# Nanobody mutations at the interface with a PRC-barrel protein

The target is a PRC-barrel domain-containing protein from Methylobacteriaceae. The site comprises helices and loops near its C-terminus, where glutamates lie among aromatic and aliphatic side chains.

Target sequence: MSDAHMTSAPSHPFIESSRVEGTAVYDANGKQIGVIKRLVIEKVNGNVAYAVTSFRKFIGGSSESHTIPWSYLHYDLGLQGYRTNITEEQLHNAPEFSRRDDHLISGQEWELLAEYYAGPL

Starting nanobody: DVQLVESGGGLVQPGGSLRLSCAASESISGIRLLAWYRQGPGEQRELVAVISSKGTTAYADSVKGRFTISRDNAKNMVYLLMSNLRPEDTAVYYCNRLGFSPWGQGTQVTVSS

Structure prediction before any mutation:
């Protein structure tokens, strides 16, 4: 039997950066806690370094921007969005430089932030 | 629990310098992030400086180029060297594990002529 009319497989390993913007972020329980606003890409190697993500504040229903190292965001096919194990406590206590929407963080700040989200120690 | 005790505050003239100290009750070599905060009269506490176990640092924009955070793991000390001090630097300064530890009493810095 020939399957000559089949196109490529329906799952696709790539996503356009413009489509990542507005994609939901979910906590470990599958509850939506935010959306990705933009990606920051390393100039030299093309890797995504971090995402600027909007998270819903606990009180008042407003949102805050947080810079999240990319390694803490994992695409979940079932949710069609990004899952994270980052906790509300970690977001609340995050360094101030990582909560500024208009701030392009430095390499040093990126390193500090990666250490921060690794845990309380 | 690690206890962090701040000291070294005082009265200083504008343009002056001070070094704050933070003594830890136990080893700090395994603590990833240590920070200085400050709280001015009627203000919320704000992050001033942070230093990692690897020596990587970051500073609030208001103090960049004037303040230097450092840590001495062998002595279990964290320092904040403040130079070119301004009246707006007047505050109680706190040392903390980036918001995870209880707050200490802090040390008062007053910049006044």
């Amino acid at each position: 039997m020939s399957d000559a009319h089949m196109t490529s497989a329906p799952s696709h390993p790539f996503i356009e950066s413009s489509r990542v913007e507005g994609t939901a972020v979910y906590d470990a329980n599958g509850k939506q806690i935010g959306v990705i606003k933009r990606l920051v890409i390393e100039k030299v190697n093309g890797n995504v370094a971090y995402a600027v993500t909007s998270f819903r504040k606990f009180i008042g229903g407003s949102s805050e921007s947080h810079t999240i190292p990319w390694s803490y965001l994992h695409y979940d096919l079932g949710l069609q969005g990004y899952r994270t194990n980052i906790t509300e406590e970690q977001l609340h206590n995050a360094p101030e430089f990582s909560r500024r929407d208009d701030h392009l963080i430095s390499g040093q700040e990126w390193e500090l932030l990666a250490e921060y989200y690794a845990g309380p120690l | 629990d690690v206890q962090l005790v701040e000291s070294g505050g005082g009265l200083v003239q504008p343009g002056g310098s001070l070094r704050l100290s933070c003594a830890a009750s136990e080893s700090i070599s395994g603590i990833r992030l240590l920070a200085w905060y400050r709280q001015g009269p009627g203000e919320q506490r704000e992050l001033v400086a942070v230093i990692s176990s690897k020596g990587t640092t970051a500073y609030a924009d208001s103090v960049k180029g004037r303040f230097t955070i450092s840590r001495d793991n062998a002595k279990n000390m964290v320092y904040l060297l403040m130079s070119n001090l301004r009246p707006e630097d007047t505050a109680v300064y706190y040392c903390n594990r980036l918001g995870f530890s209880p707050w200490g009493q802090g040390t008062q810095v007053t910049v006044s002529s």

All structures and outcomes here are computational predictions, not laboratory measurements. Numbering is sequential along each chain and follows no antibody scheme. Each round mutates the reference, the best design so far.

Initially, binder R32 (CDR1) hydrogen-bonds to the backbone of target G119, and binder T56 (CDR2) to target E111. Binder L33 (CDR1), L98 and F100 (both CDR3) gather around target Y116.

## Round 1: I31Y/L33V/S52R/A58M

This variant is predicted to be a far worse binder than the starting design, which remains the reference. No reliable pose emerges. Valine may shorten the reach of CDR1 toward target Y116, while methionine in CDR2 may crowd target F97, which alanine already touches.

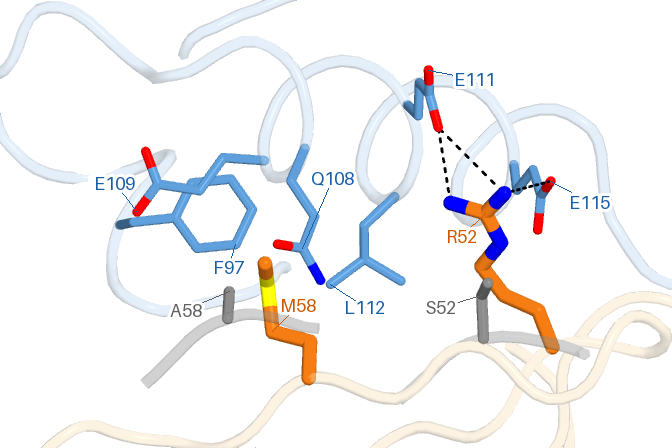
A58M and S52R near target F97, L112 and E115, with old side chains gray, new ones orange and target residues blue. Dashes in these pictures mark polar contacts in a single prediction; the text follows the consensus of the predictions, so the two can differ.

## Round 2: R32F/S52T/T56D/F100R

Predicted binding is severely impaired, and the binder's placement is uncertain. Aspartate at position 56 would bring negative charge beside target E111, so repulsion may replace a hydrogen bond. F100R also removes an aromatic partner of target Y116.

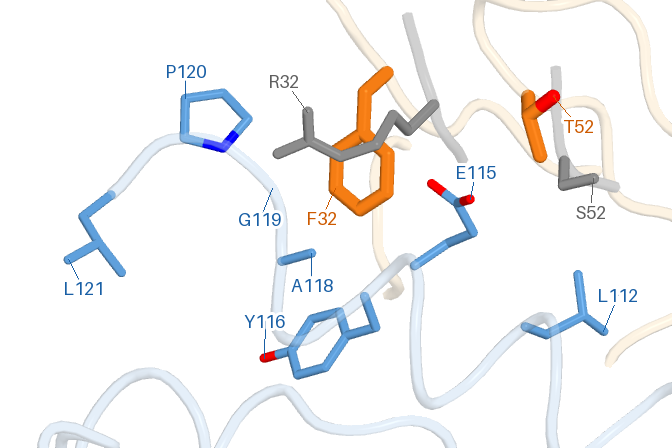
R32F and S52T with target L112, E115, G119 and L121.

## Round 3: R32G/S52R

For modelled binding, this pair is strongly detrimental. No dependable complex is available, but glycine lacks the side chain through which R32 bonds to target G119. Arginine may also be too long where S52 grazes target L112.

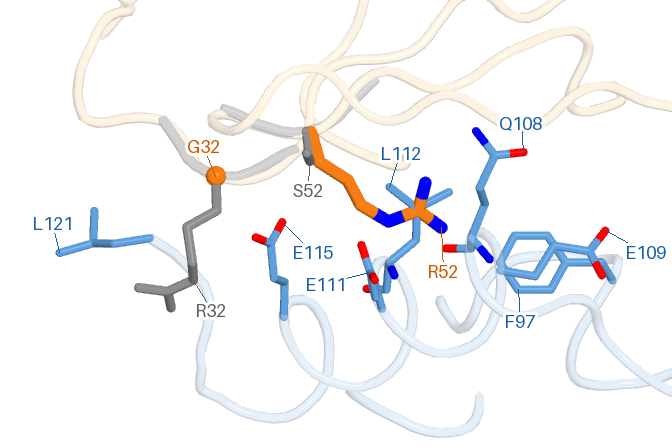
R32G and S52R, overlaid on the reference pose, with target L112, E115 and L121.

## Round 4: K54L/L98I

The variant is expected to bind less well than the reference, and its pose is unresolved. K54L removes a CDR2 positive charge near target E115. Isoleucine branches closer to the backbone than leucine and may fit target P95 and Y116 less comfortably.

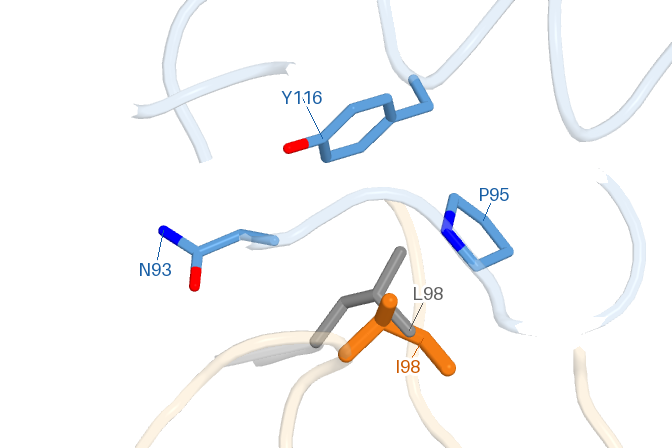
L98I with target N93, P95 and Y116.

## Round 5: I31L/R32D/L33P/L98P

Computed binding is greatly weakened, with no convincing pose. Prolines replace two leucines resting on target Y116 and may distort their loops, while R32D reverses a charge beside an acidic surface.

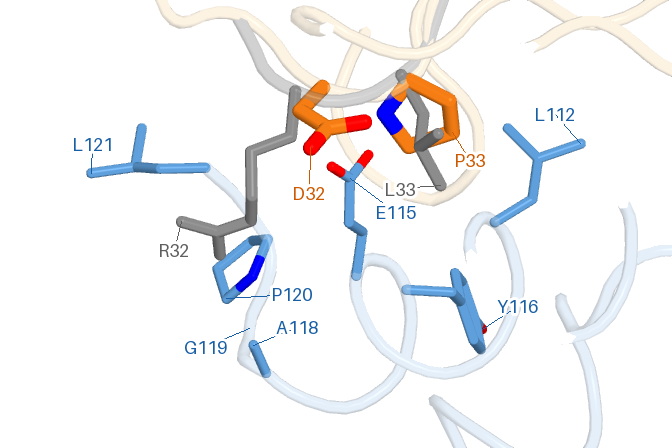
R32D and L33P, overlaid on the reference pose, with target E115, Y116 and G119.

## Round 6: I31V/L33W/T56L/G99V

These mutations are detrimental to predicted binding, and the geometry is uncertain. Leucine cannot keep the hydrogen bond from position 56 to target E111. Tryptophan near target Y116 and valine near target N93 may add too much bulk.

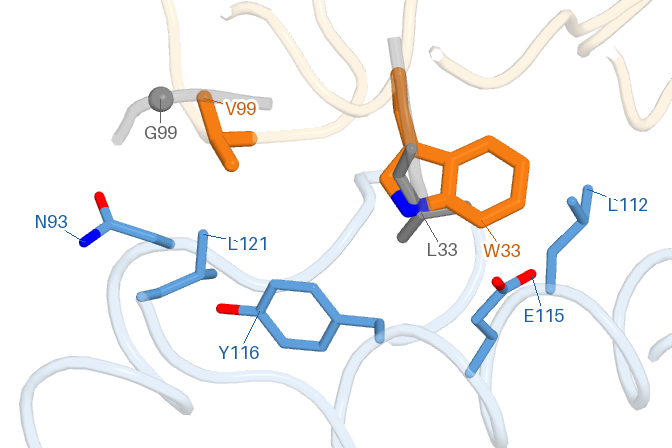
L33W and G99V with target N93, L112 and Y116.

## Round 7: T56I/F100Y

This variant is a better predicted binder and becomes the reference. I56 gives up the hydrogen bond to target E111 but still lies against Q108, E111 and L112. Binder Y100 keeps its contact with target Y116, adds a hydrogen bond to it, and reaches E89 and N93.

Elsewhere, target E115 gains hydrogen bonds from binder S52 and S53 and contact with binder R32. The tyrosine hydroxyl plausibly suits its partly polar surroundings, although neither mutation is tested alone.

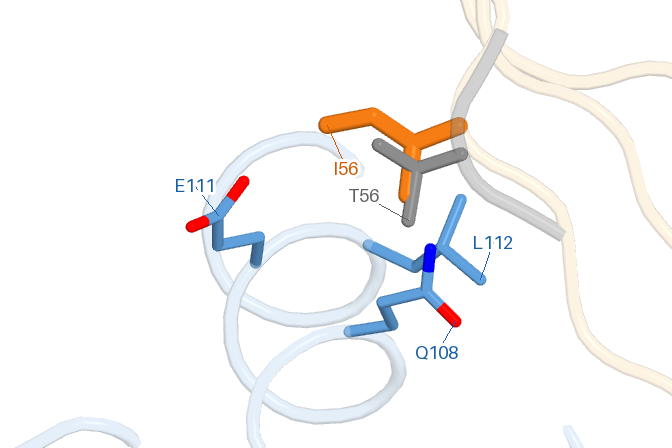
T56I with target Q108, E111 and L112.

## Round 8: R32V/L33V/I56Q/L98V

Modelled binding is sharply impaired, leaving no trustworthy pose. The valines shorten side chains that reach target G119 and Y116, and glutamine puts a polar group beside target L112. Poorer packing is a likely cause.

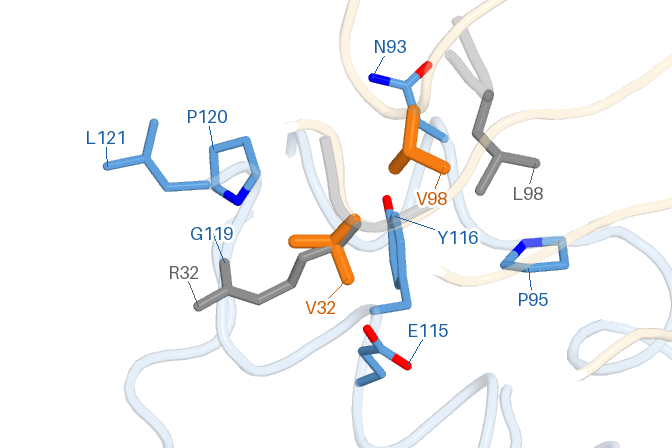
R32V and L98V, overlaid on the reference pose, with target E115, Y116 and G119.

## Round 9: S52L/K54R/I56L/T57P

This CDR2 set is highly detrimental to computed binding. The new contacts cannot be assigned, but leucine cannot reproduce the hydrogen bond from S52 to target E115, and proline may strain the binder's backbone.

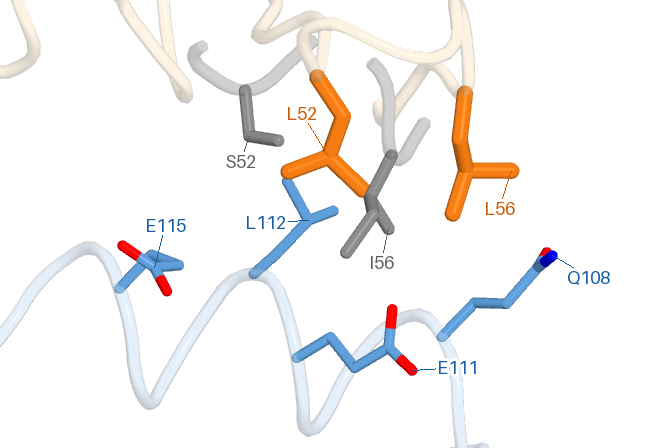
I56L and S52L with target Q108, E111, L112 and E115.

## Round 10: G30Y/R32W/T57W/G99L

The variant is predicted to bind far worse than the reference and is not reliably placed. Bulky residues at lightly contacting positions 30, 57 and 99 may obstruct the approach. R32W also removes the arginine bonded to target G119.

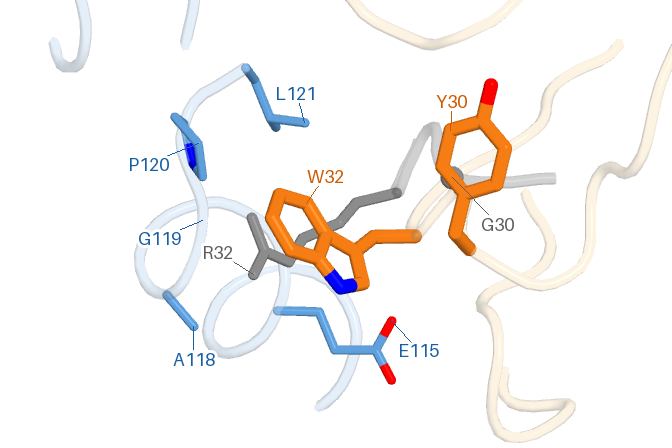
R32W and G30Y with target E115, G119 and L121.

## Round 11: K54N/G99E

Expected binding is heavily impaired, with no clear pose. Both mutations make the binder more negative, which probably suits this glutamate-rich site poorly. Position 99 may also have little room beside target N93.

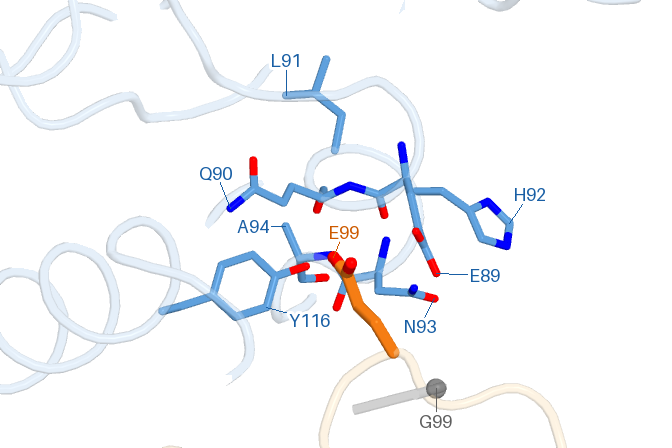
G99E, overlaid on the reference pose, with target E89, N93 and Y116.

## Round 12: R32M/S52Y/I56L/T57W

For predicted binding, this combination is very detrimental, and the complex is poorly defined. Methionine cannot donate arginine's hydrogen bond to target G119, and tyrosine may be too large to take over serine's bond to target E115.

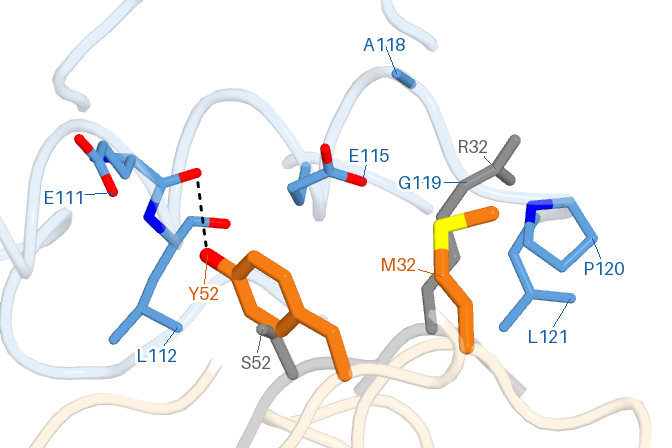
R32M and S52Y with target L112, E115 and G119.

## Round 13: K54R/I56V/L98P/Y100H

This variant is modelled as a worse binder, so the round 7 reference stays. In a shifted pose, R54 forms a salt bridge with target E111, which the shorter V56 no longer touches. Binder P98 still meets target Y116, but H100 trades tyrosine's contacts for target P120 alone, and binder S52 loses its bond to target E115. These losses apparently outweigh the salt bridge.

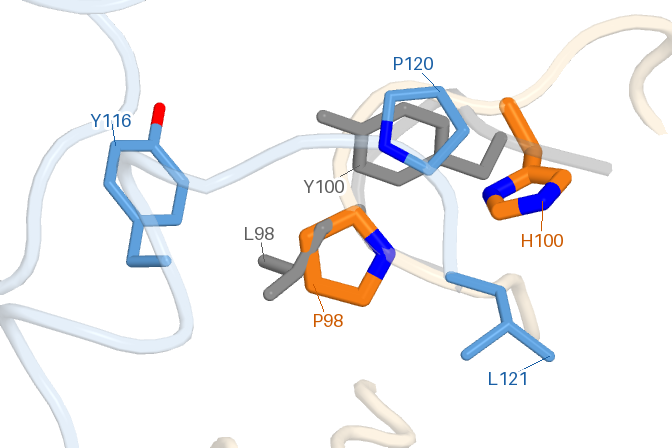
Y100H and L98P with target Y116 and P120, the old binder overlaid on the new pose.

## Round 14: G30T/S52N/T57L/L98G

Predicted binding is greatly improved, and this variant becomes the reference. N52 retains a hydrogen bond to target E115 and adds packing against L112 and E115. Binder T30 makes no consistent contact, while L57 and G98 only brush target L112 and Y116, respectively.

The pose moves, letting framework Y37 rest on target N93 and bond to its backbone, while binder L33 reaches target E115. Some contacts go, including the bond from binder S53 to E115. Removing the L98 side chain may let the framework approach, but no single mutation can take the credit.

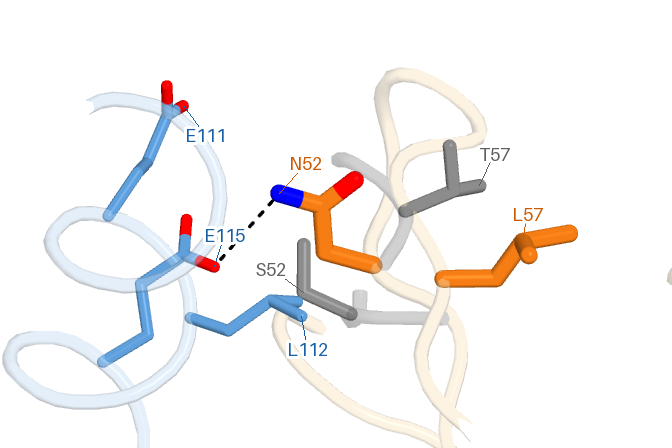
S52N and T57L with target E111, L112 and E115.

## Round 15: L33I/L57V/A58Y/G98T

These mutations are strongly detrimental to modelled binding. I33 and V57 keep the earlier contacts, Y58 adds target P95 and a bond to the E96 backbone, and binder T98 meets target G119 and P120. Binder Y100 loses its bond to target Q90, but the contacts do not explain so large a decline.

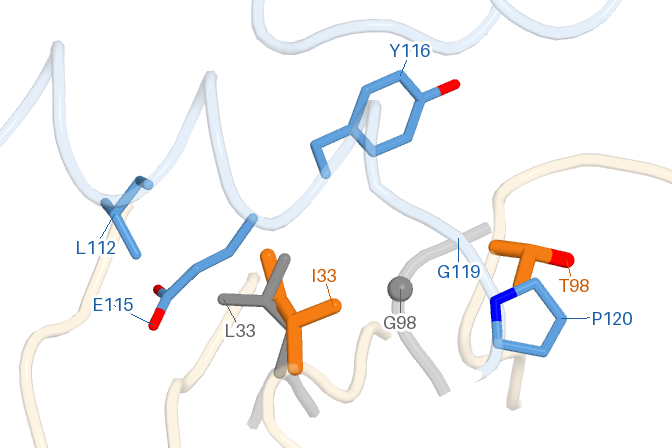
L33I and G98T with target E115, Y116, G119 and P120.

## Round 16: I56T/L57T/G98L/Y100F

The variant is a far worse predicted binder than the reference, with no credible pose. These reversions leave only G30T/S52N, which therefore cannot sustain the gain by themselves. Phenylalanine lacks the hydroxyl for bonding to target Q90 and the Y116 backbone, and the restored L98 may block the shifted pose.

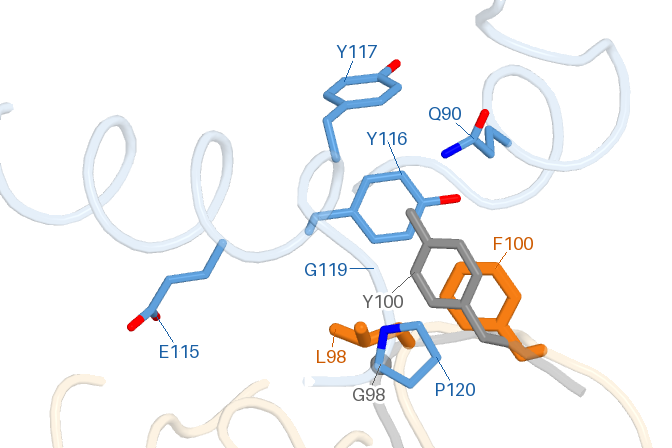
Y100F and G98L with target Q90, Y116 and P120.

## Round 17: A58Y/Y100K

Computed binding is severely impaired. Y58 again gains target P95 and E96, but K100 only touches target Q90, losing tyrosine's hydrogen bonds and its packing with Y116, G119 and P120. That loss is a plausible cause, though A58Y, shared with round 15, may contribute.

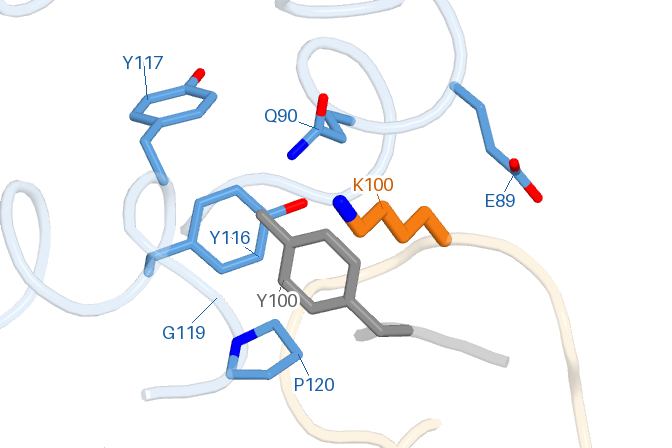
Y100K with target Q90, Y116, G119 and P120.

## Round 18: L33A/K54S/L57I/G98L

For expected binding, this set is highly detrimental, and placement is uncertain. Alanine offers less surface to target E115 and Y116, and serine cannot keep the salt bridge from K54 to target E111. Leucine again fills position 98, possibly crowding the interface.

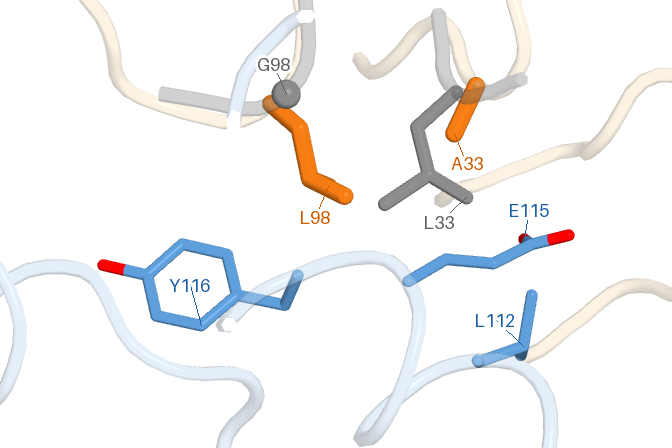
L33A and G98L with target L112, E115 and Y116.

## Final design: G30T/S52N/T56I/T57L/L98G/F100Y

The best design is the round 14 variant, which includes the round 7 mutations and is predicted to bind far better than the start.

Final sequence: DVQLVESGGGLVQPGGSLRLSCAASESISTIRLLAWYRQGPGEQRELVAVINSKGILAYADSVKGRFTISRDNAKNMVYLLMSNLRPEDTAVYYCNRGGYSPWGQGTQVTVSS

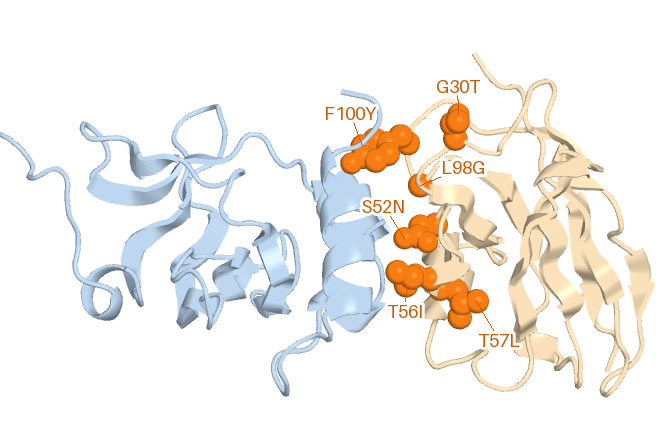
The final complex, with the target pale blue, the binder pale orange and side chains that differ from the start as orange spheres.

## What the predictions favor

In CDR1, the predictions favor arginine at 32 to reach the target G119 backbone and leucine at 33 against target E115 and Y116. In CDR2, they favor a compact hydrogen-bonding asparagine at 52 for target E115, lysine at 54 for E111, isoleucine at 56 against Q108 and L112, and a small alanine at 58 beside F97.

In CDR3, they favor glycines at 98 and 99, the latter bonding through its backbone to target N93, which framework Y37 also engages. Tyrosine at 100 supplies both a ring and a hydroxyl among target Q90, Y116, G119 and P120.

The predictions disfavor replacing binder R32 or L33, placing bulky residues at 52, 58 or 99, and adding negative charge near the target's glutamates. Because every round combines mutations, these preferences for individual positions remain inferences.